# Substitutions in a nanobody against a nitrite reductase subunit

The target is the small subunit of assimilatory nitrite reductase [NAD(P)H] from Bacillales: MAFVEAGRKVFVANRNELTVGLGKKVEIEGRELALFMQEDGSVRVLDNKCPHKGGPLSEGIVSGNYVYCPLHDWKICMKTGSAQGGDQGNVACFTVKVEGDNIYVFI

The starting nanobody is: EVQLVESGGGLVQPGGSLTLSCAASGFTVSSYIMAWYRQAPGKKRELVAGINPRAGTGYMDSVKGRFTISRDNAKNSVYLQMNSLRAEDTAVYYCAALVPPPREGLYWGQGTLVTVSS

Structure prediction before any mutation:
């Protein structure tokens, strides 16, 4: 049987804790992560620290595949972690697994 | 033109309640994500509560169970009912709207001050 996953699978939240369009902060093993649920029920997980000055992405608001950081209205693509428009910087994106209502990330 | 006007702030004792209002013009509140943020002196602005077009709501952990966001589509307004207030809830509260393209971004009201003090 092929070994499918690298890294450790870690539970971070239940899907019932998320609201479409709004972020949730979780702290796991010394990391701050930002969780977002999209319209189709899929979940994105990013590093919570915006590349600018570490602003909290979980405090942002989501439209489509983008989160808008509240500190400077930075628009960040949740698929790539890249700042959009004229902004610079990237945010780490984490691999997510959803099993039933349980959300896991690979660290 | 998008405008957001907050009202309802004031001085209240710990354990008390306030209702904040946000009157919107230039757009329909039920079509966008609406949110309340707050900022205490010397602190970062933080998301308090949000409501999406499908009436789904979300809250920061420290206010969950105490604060309720709602909207009244007929008055084109959003509200924050704040109960069991604590000193750490002292802040300027801002209404915000996420506006889609072409003028995408967060639009902000001027804020309303809430002071929780004995």
């Amino acid at each position: 049987m092929a070994f499918v996953e690298a890294g450790r699978k870690v539970f971070v939240a239940n899907r019932n804790e998320l609201t479409v369009g709004l972020g949730k902060k979780v702290e796991i093993e010394g990391r701050e992560l930002a969780l977002f649920m999209q319209e189709d029920g899929s979940v994105r997980v990013l590093d919570n620290k915006c590349p600018h000055k570490g602003g909290p992405l979980s405090e942002g608001i989501v439209s489509g595949n983008y989160v808008y950081c509240p500190l400077h209205d930075w628009k960040i693509c949740m698929k790539t972690g890249s700042a959009q428009g004229g902004d610079q910087g990237n945010v780490a994106c984490f691999t997510v697994k959803v099993e039933g209502d349980n959300i896991y990330v690979f660290i | 033109e998008v405008q957001l006007v907050e009202s309802g702030g004031g001085l209240v004792q710990p354990g008390g309640s306030l209702t904040l209002s946000c009157a919107a013009s230039g757009f329909t509140v039920s079509s966008y994500i609406m949110a309340w943020y707050r900022q205490a002196p010397g602190k970062k602005r933080e998301l308090v509560a949000g409501i999406n077009p499908r009436a789904g709501t979300g809250y920061m952990d420290s206010v969950k169970g105490r604060f309720t966001i709602s909207r009244d589509n007929a008055k084109n307004s959003v509200y924050l009912q704040m109960n069991s207030l604590r000193a750490e809830d002292t802040a300027v509260y801002y209404c915000a709207a996420l506006v889609p393209p072409p003028r995408e971004g967060l639009y902000w009201g001027q804020g309303t001050l809430v002071t929780v003090s004995s």

Each chain is numbered sequentially, without an antibody numbering scheme. The binder's CDR2 meets a target loop at Thr19 to Leu22, its framework meets target Glu59 and Pro70, and its CDR3 covers target strands bearing Ile61, Tyr68 and Lys75. All structures and binding effects are computed and may be mistaken. Each candidate is built from, and compared with, the incumbent, the best design so far.

## 1. Gly58 to Lys

Binder Gly58, in CDR2, only grazes target Thr19 and Leu22. What does lysine do here?

Predicted binding is greatly improved, and this candidate becomes the incumbent. Lys58 lies against target Leu22 and Gly23 and hydrogen-bonds to the backbones of target Gly23 and Ser58. Its long chain probably fills a gap while its amine reaches carbonyl oxygens. Elsewhere, binder Ile33 gains target Leu22, Trp108 bonds to target Asp73, and Leu106 trades target Ile61 for Asp73.

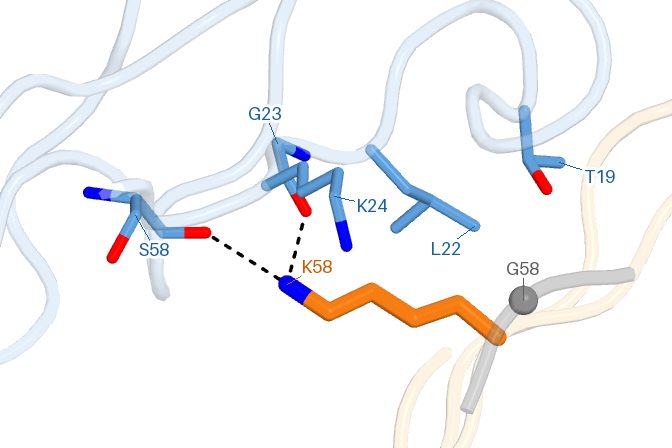
Gly58 (gray) to Lys (orange), with target residues including Leu22, Gly23 and Ser58 in blue. In every panel, a dashed line is a polar contact in that particular model; the discussion ignores those that don't recur across predictions.

## 2. Lys58 to Ser

Can serine replace binder Lys58, which touches target Leu22, Gly23 and Ser58?

The candidate is far inferior by the score. Serine still touches target Leu22 but makes neither backbone bond, and binder Trp108 loses its bond to target Asp73. A polar group apparently needs reach here.

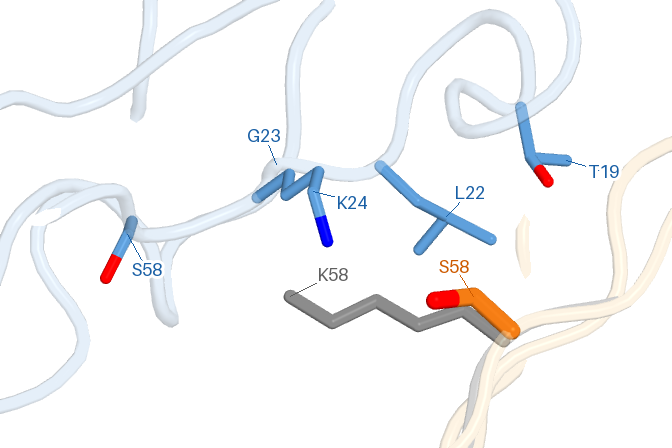
Lys58 to Ser, beside target Leu22, Gly23 and Ser58.

## 3. Glu104 to Gln, Leu106 to Arg

In CDR3, binder Glu104 bonds to target Tyr68 and forms a salt bridge with target Lys75, while Leu106 rests on target Tyr68 and Asp73. What follows from glutamine and arginine?

The calculation strongly disfavors the pair and finds no reliable binding arrangement. Losing the salt bridge and adding positive charge near target Lys75 could both contribute.

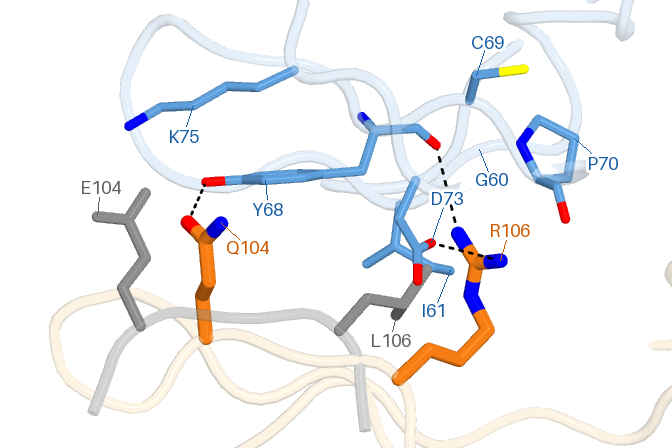
Glu104 to Gln and Leu106 to Arg, with target Tyr68, Asp73 and Lys75.

## 4. Thr57 to Ala

Binder Thr57, in CDR2, hydrogen-bonds through its backbone to target Thr19. Does trimming it to alanine matter?

Predicted binding is essentially unchanged, and the incumbent keeps threonine. Alanine makes the same bond, suggesting that the main chain does the work.

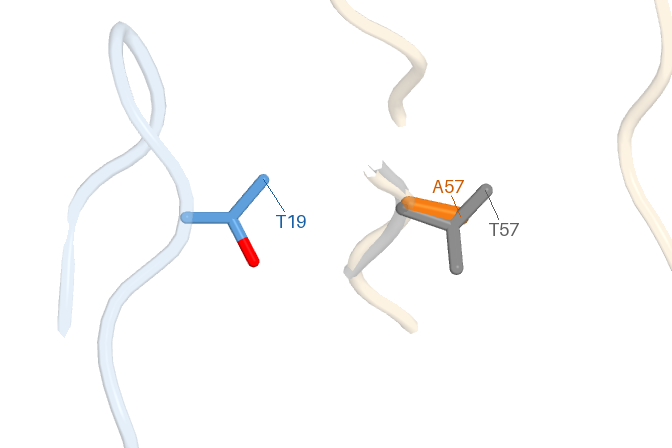
Thr57 to Ala, beside target Thr19.

## 5. Ile33 to Met, Asn52 to Ser

Binder Ile33, in CDR1, sits against target Gly21, Leu22 and Ile61, and Asn52, in CDR2, bonds to the backbone of target Val20. How do methionine and serine fare?

They are far inferior by the score, and the binder's placement is uncertain. Serine may be too short for the bond, or flexible methionine may fit less snugly than branched isoleucine.

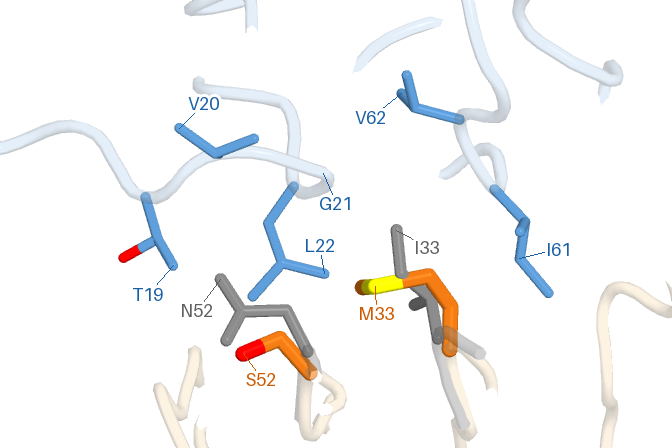
Ile33 to Met and Asn52 to Ser, with target Val20, Gly21, Leu22 and Ile61.

## 6. Thr57 to Tyr

What if binder Thr57, with its backbone bond to target Thr19, becomes tyrosine?

Predicted binding is sharply reduced. The bond survives, but binder Leu106 loses contact with target Tyr68. Since alanine is tolerated, bulk may disturb the binder's seating, though the local contacts do not show how.

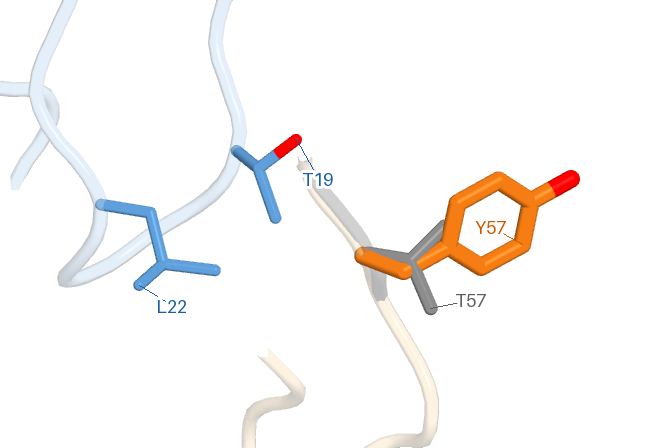
Thr57 to Tyr, near target Thr19 and Leu22.

## 7. Asn52 to Met

Binder Asn52 offers its amide to the backbone of target Val20. What happens with methionine?

The substitution is strongly disfavored by the calculation, which yields no dependable complex. Methionine's side chain cannot donate a hydrogen bond, so an anchor to the target loop is probably lost.

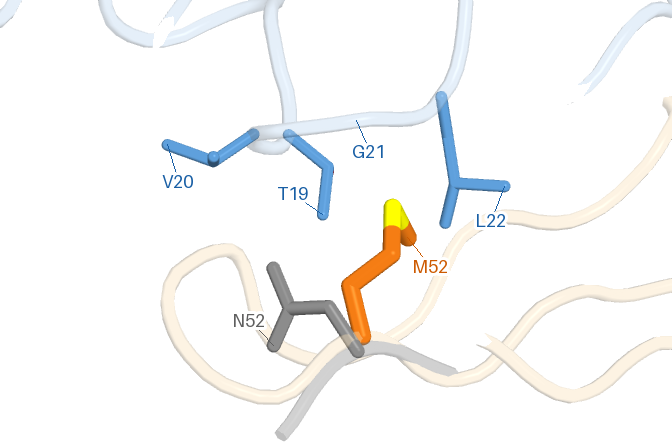
Asn52 to Met, laid onto the incumbent's pose near target Val20 and Gly21.

## 8. Gly50 to Trp

Binder Gly50, in CDR2, makes only glancing contact with target Leu22. What does tryptophan bring?

This candidate is far inferior by the score and cannot be placed with confidence. There is probably too little room between the chains for an indole ring.

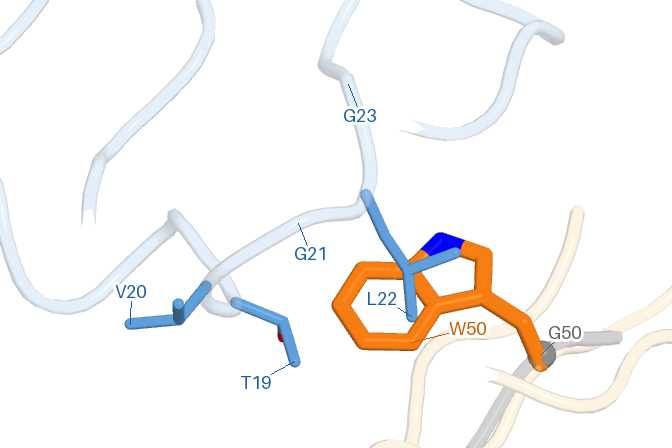
Gly50 to Trp, laid onto the incumbent's pose near target Gly21, Leu22 and Gly23.

## 9. Gly56 to Leu, Thr57 to Ser

In CDR2, binder Gly56 brushes target Thr19 and Leu22, and Thr57 bonds to target Thr19. How do leucine and serine compare?

Predicted binding is greatly reduced, with no trustworthy arrangement. Because position 57 accepts alanine, leucine is the likelier cause, perhaps through crowding, but neither substitution is tested alone.

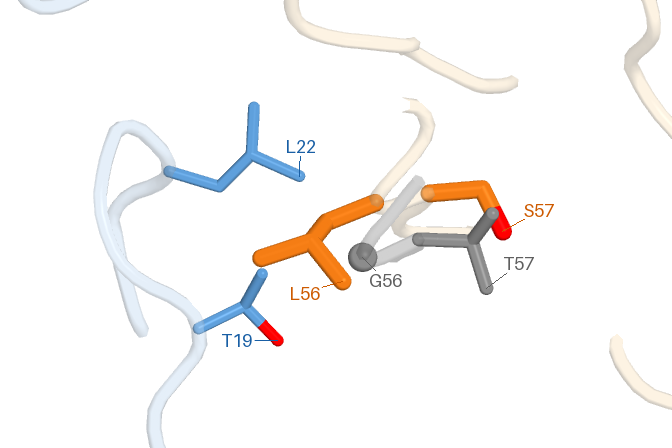
Gly56 to Leu and Thr57 to Ser, with target Thr19 and Leu22.

## 10. Thr57 to Ser, Leu98 to Lys

Binder Thr57 bonds to target Thr19, while Leu98, in CDR3, covers target Ile61, Val62, Ser63 and Tyr68. What comes of serine and lysine?

The calculation heavily disfavors them and leaves the docking unresolved. Burying a charge on this largely nonpolar patch is a plausible cost, although serine may share responsibility.

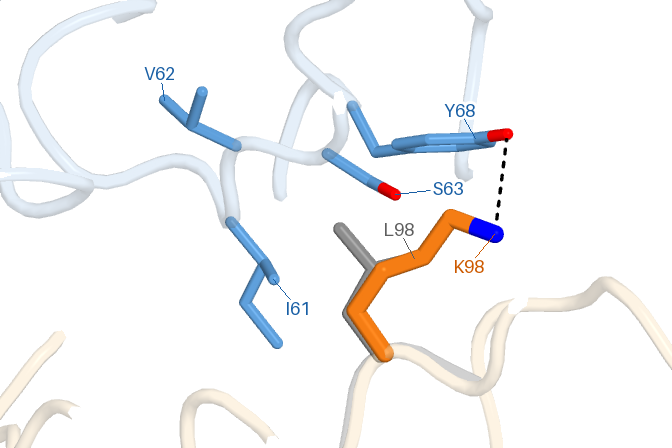
Leu98 to Lys, with target Ile61, Val62, Ser63 and Tyr68.

## 11. Gly56 to Thr

Binder Gly56 scarcely meets target Thr19 and Leu22. What does threonine alone do?

It is far inferior by the score, and no convincing complex emerges. Glycine may permit a backbone turn, or a close approach to the target, that larger residues hinder.

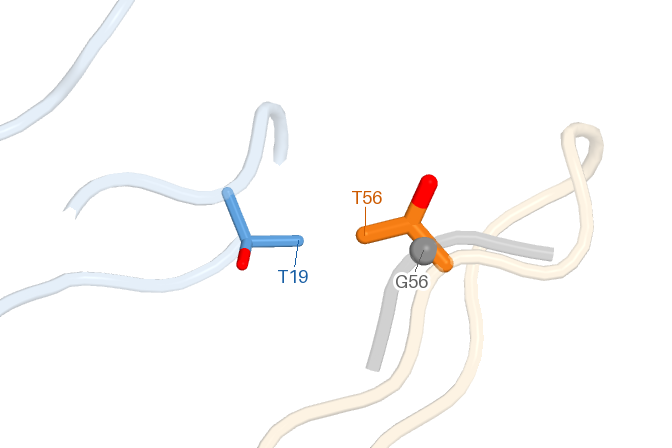
Gly56 to Thr, beside target Thr19.

## 12. Gly56 to Asn, Lys58 to Gly, Pro100 to Ser

Binder Gly56 skims target Thr19 and Leu22, Lys58 bonds to target Gly23 and Ser58, and Pro100, in CDR3, has no lasting contact. What if they become asparagine, glycine and serine?

Predicted binding is greatly reduced, and the binder's position is uncertain. Removing lysine's bonds and replacing Gly56 are both plausible causes, but the three effects cannot be separated.

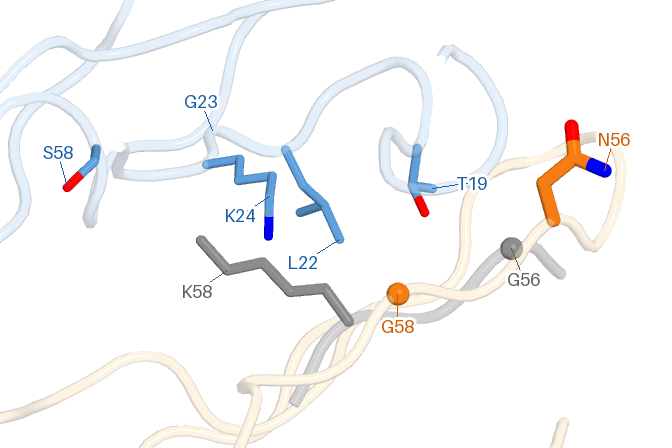
Gly56 to Asn and Lys58 to Gly, with target Thr19, Leu22, Gly23 and Ser58.

## 13. Arg54 to Asp, Ala55 to Gly

In CDR2, binder Arg54 forms a salt bridge with target Glu39, and Ala55 has no consistent partner. How do aspartate and glycine fare?

The pair is favored by the calculation and joins Lys58 in the new incumbent. The salt bridge disappears and neither new residue holds a target contact, so the contacts do not explain the gain. Aspartate followed by glycine often suits tight turns, which might help this loop.

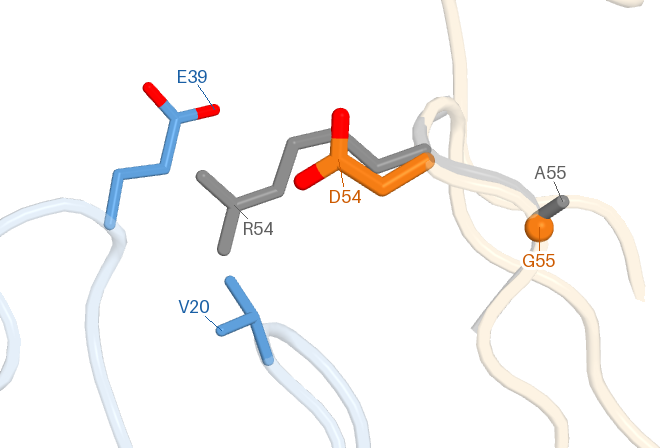
Arg54 to Asp and Ala55 to Gly, with target Val20 and Glu39.

## 14. Asp54 to Leu, Pro100 to Lys

Neither binder Asp54 nor Pro100 steadily touches the target. Do leucine and lysine make a difference?

The candidate is about level by the score, so the incumbent stays. Leu54 has no stable partner and Lys100 only grazes target Ser63. Both positions seem permissive, though opposing effects could cancel.

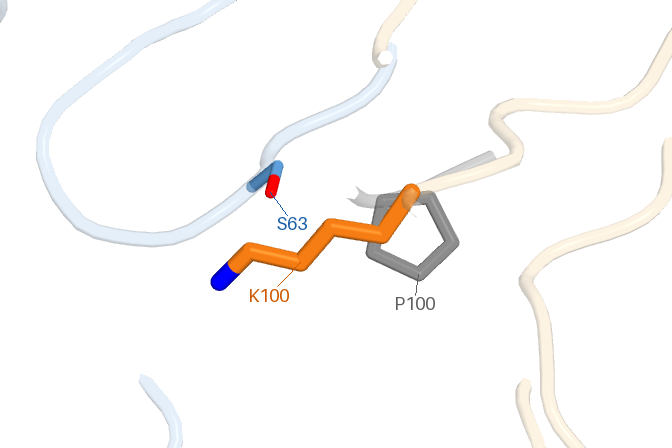
Pro100 to Lys, beside target Ser63.

## 15. Asn52 to Trp, Thr57 to Tyr, Leu98 to Phe

Binder Asn52 and Thr57 bond to target Val20 and Thr19, respectively, and Leu98 covers target Ile61 to Ser63 and Tyr68. What do three aromatic replacements do?

They are strongly disfavored by the calculation, and the binder shifts. Trp52 leans on target Leu22 and Ile61, Tyr57 has no lasting contact, and Phe98 loses target Val62. The framework gains contacts with target Ile61, Pro70 and His72, but binder Tyr37 loses its bond to target Glu59, and Ile33 leaves target Gly21 and Leu22. The new contacts apparently cannot repay the lost anchors.

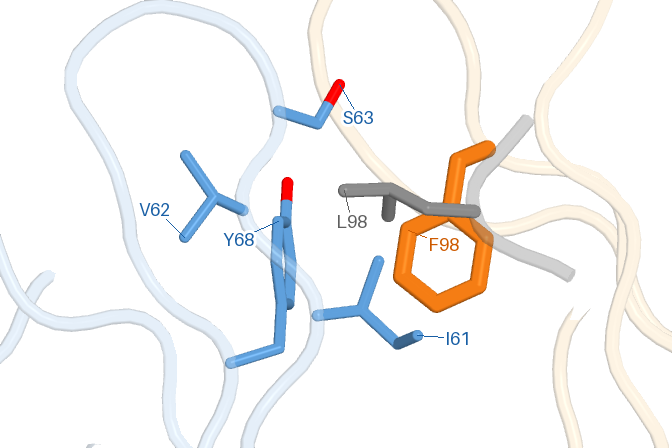
Leu98 to Phe, with target Ile61, Val62, Ser63 and Tyr68.

## 16. Met34 to Thr, Pro100 to Lys, Arg103 to Pro

Binder Met34, in CDR1, and Pro100 and Arg103, in CDR3, all lack persistent target contacts. What results from threonine, lysine and proline?

Predicted binding is improved, and all three pass into the incumbent. Lys100 brushes target Ser63, while Thr34 and Pro103 have no steady partner. The contacts explain little; altered loop shape or stiffness is possible, and no single substitution can take the credit.

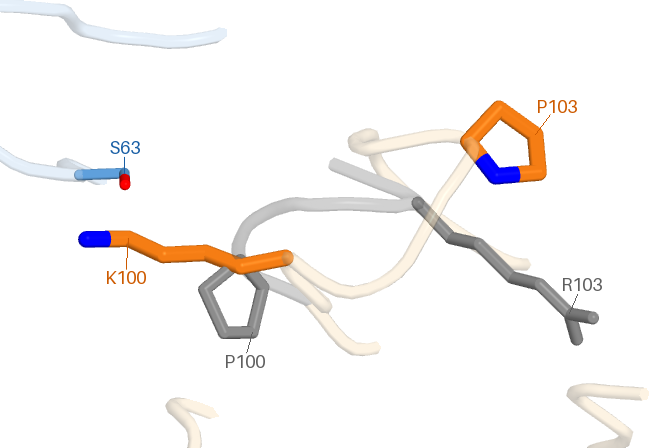
Pro100 to Lys and Arg103 to Pro, with target Ser63.

## 17. Leu106 to Asn

Binder Leu106 now rests on target Ile61, Tyr68 and Asp73. How does asparagine, similar in size but polar, compare?

It is far inferior by the score, with no reliably modelled complex. The target's isoleucine and tyrosine ring probably call for a nonpolar neighbor.

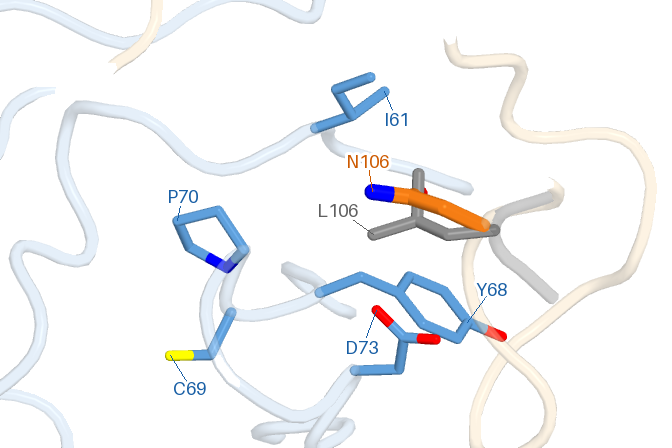
Leu106 to Asn, laid onto the incumbent's pose near target Ile61, Tyr68 and Asp73.

## 18. Lys58 to Gly, Pro103 to Arg

Binder Lys58 engages target Leu22, Gly23 and Ser58, while Pro103 has no regular contact. What if both revert to their starting residues?

Predicted binding is sharply reduced. Gly58 merely grazes target Thr19 and Leu22, binder Ile33 loses target Leu22, and binder Glu46 lies near the like charge of target Glu59. Candidates 1 and 2 point to lysine's removal as the main cause, though Arg103 may contribute.

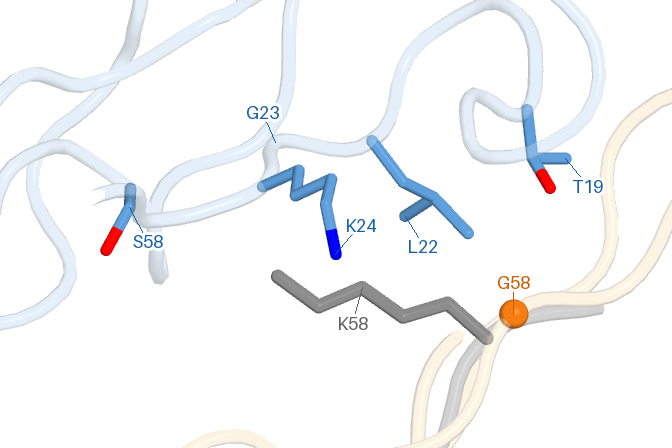
Lys58 to Gly, with target Thr19, Leu22, Gly23 and Ser58.

## 19. Leu106 to His

What happens when histidine replaces binder Leu106 against target Ile61, Tyr68 and Asp73?

The calculation strongly disfavors it. His106 keeps target Ile61 and Asp73 and adds a hydrogen bond to the latter, but neither it nor binder Glu104 now packs against target Tyr68. As with asparagine, polarity seems a poor exchange for nonpolar fit.

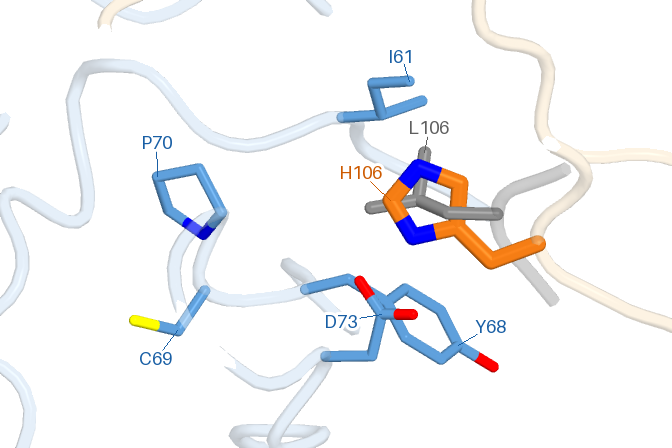
Leu106 to His, with target Ile61, Tyr68 and Asp73.

## The resulting design and the target's preferences

Candidate 16 is the best overall, far superior to the start by the score. It carries Met34 to Thr, Arg54 to Asp, Ala55 to Gly, Gly58 to Lys, Pro100 to Lys and Arg103 to Pro, and its interface is confidently predicted.

Its sequence is: EVQLVESGGGLVQPGGSLTLSCAASGFTVSSYITAWYRQAPGKKRELVAGINPDGGTKYMDSVKGRFTISRDNAKNSVYLQMNSLRAEDTAVYYCAALVKPPPEGLYWGQGTLVTVSS

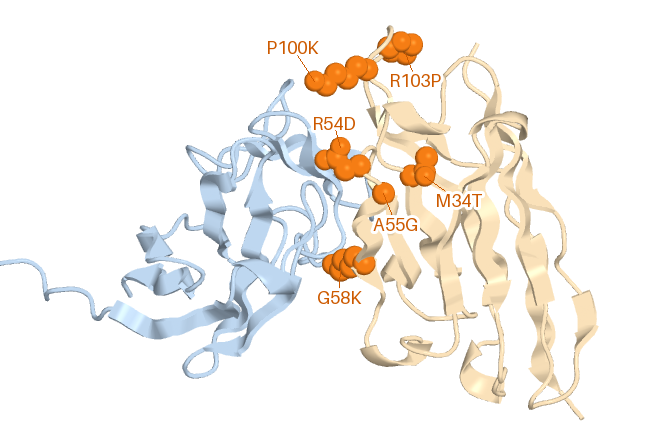
The final complex, with the target pale blue, the binder pale orange and side chains that differ from the start as orange spheres.

The predictions favor a binder that hydrogen-bonds to the target's exposed backbone: a long donor at Lys58 for target Gly23 and Ser58, and an amide at Asn52 for target Val20. They also favor aliphatic side chains at binder Ile33, Leu98 and Leu106 around target Ile61, and an acidic Glu104 facing target Lys75, although among these four only Leu106 is varied alone. Framework Tyr37, Leu47 and Trp108, never varied, add hydrogen bonds to target Glu59 and Asp73.

Beside the target loop, the calculation prefers glycine at binder positions 50 and 56 and a small residue at 57. It disfavors bulk there, short side chains at 58 and polar ones at 106. The predicted room for variation lies at binder positions 34, 54, 55, 100 and 103, outside the core of the interface.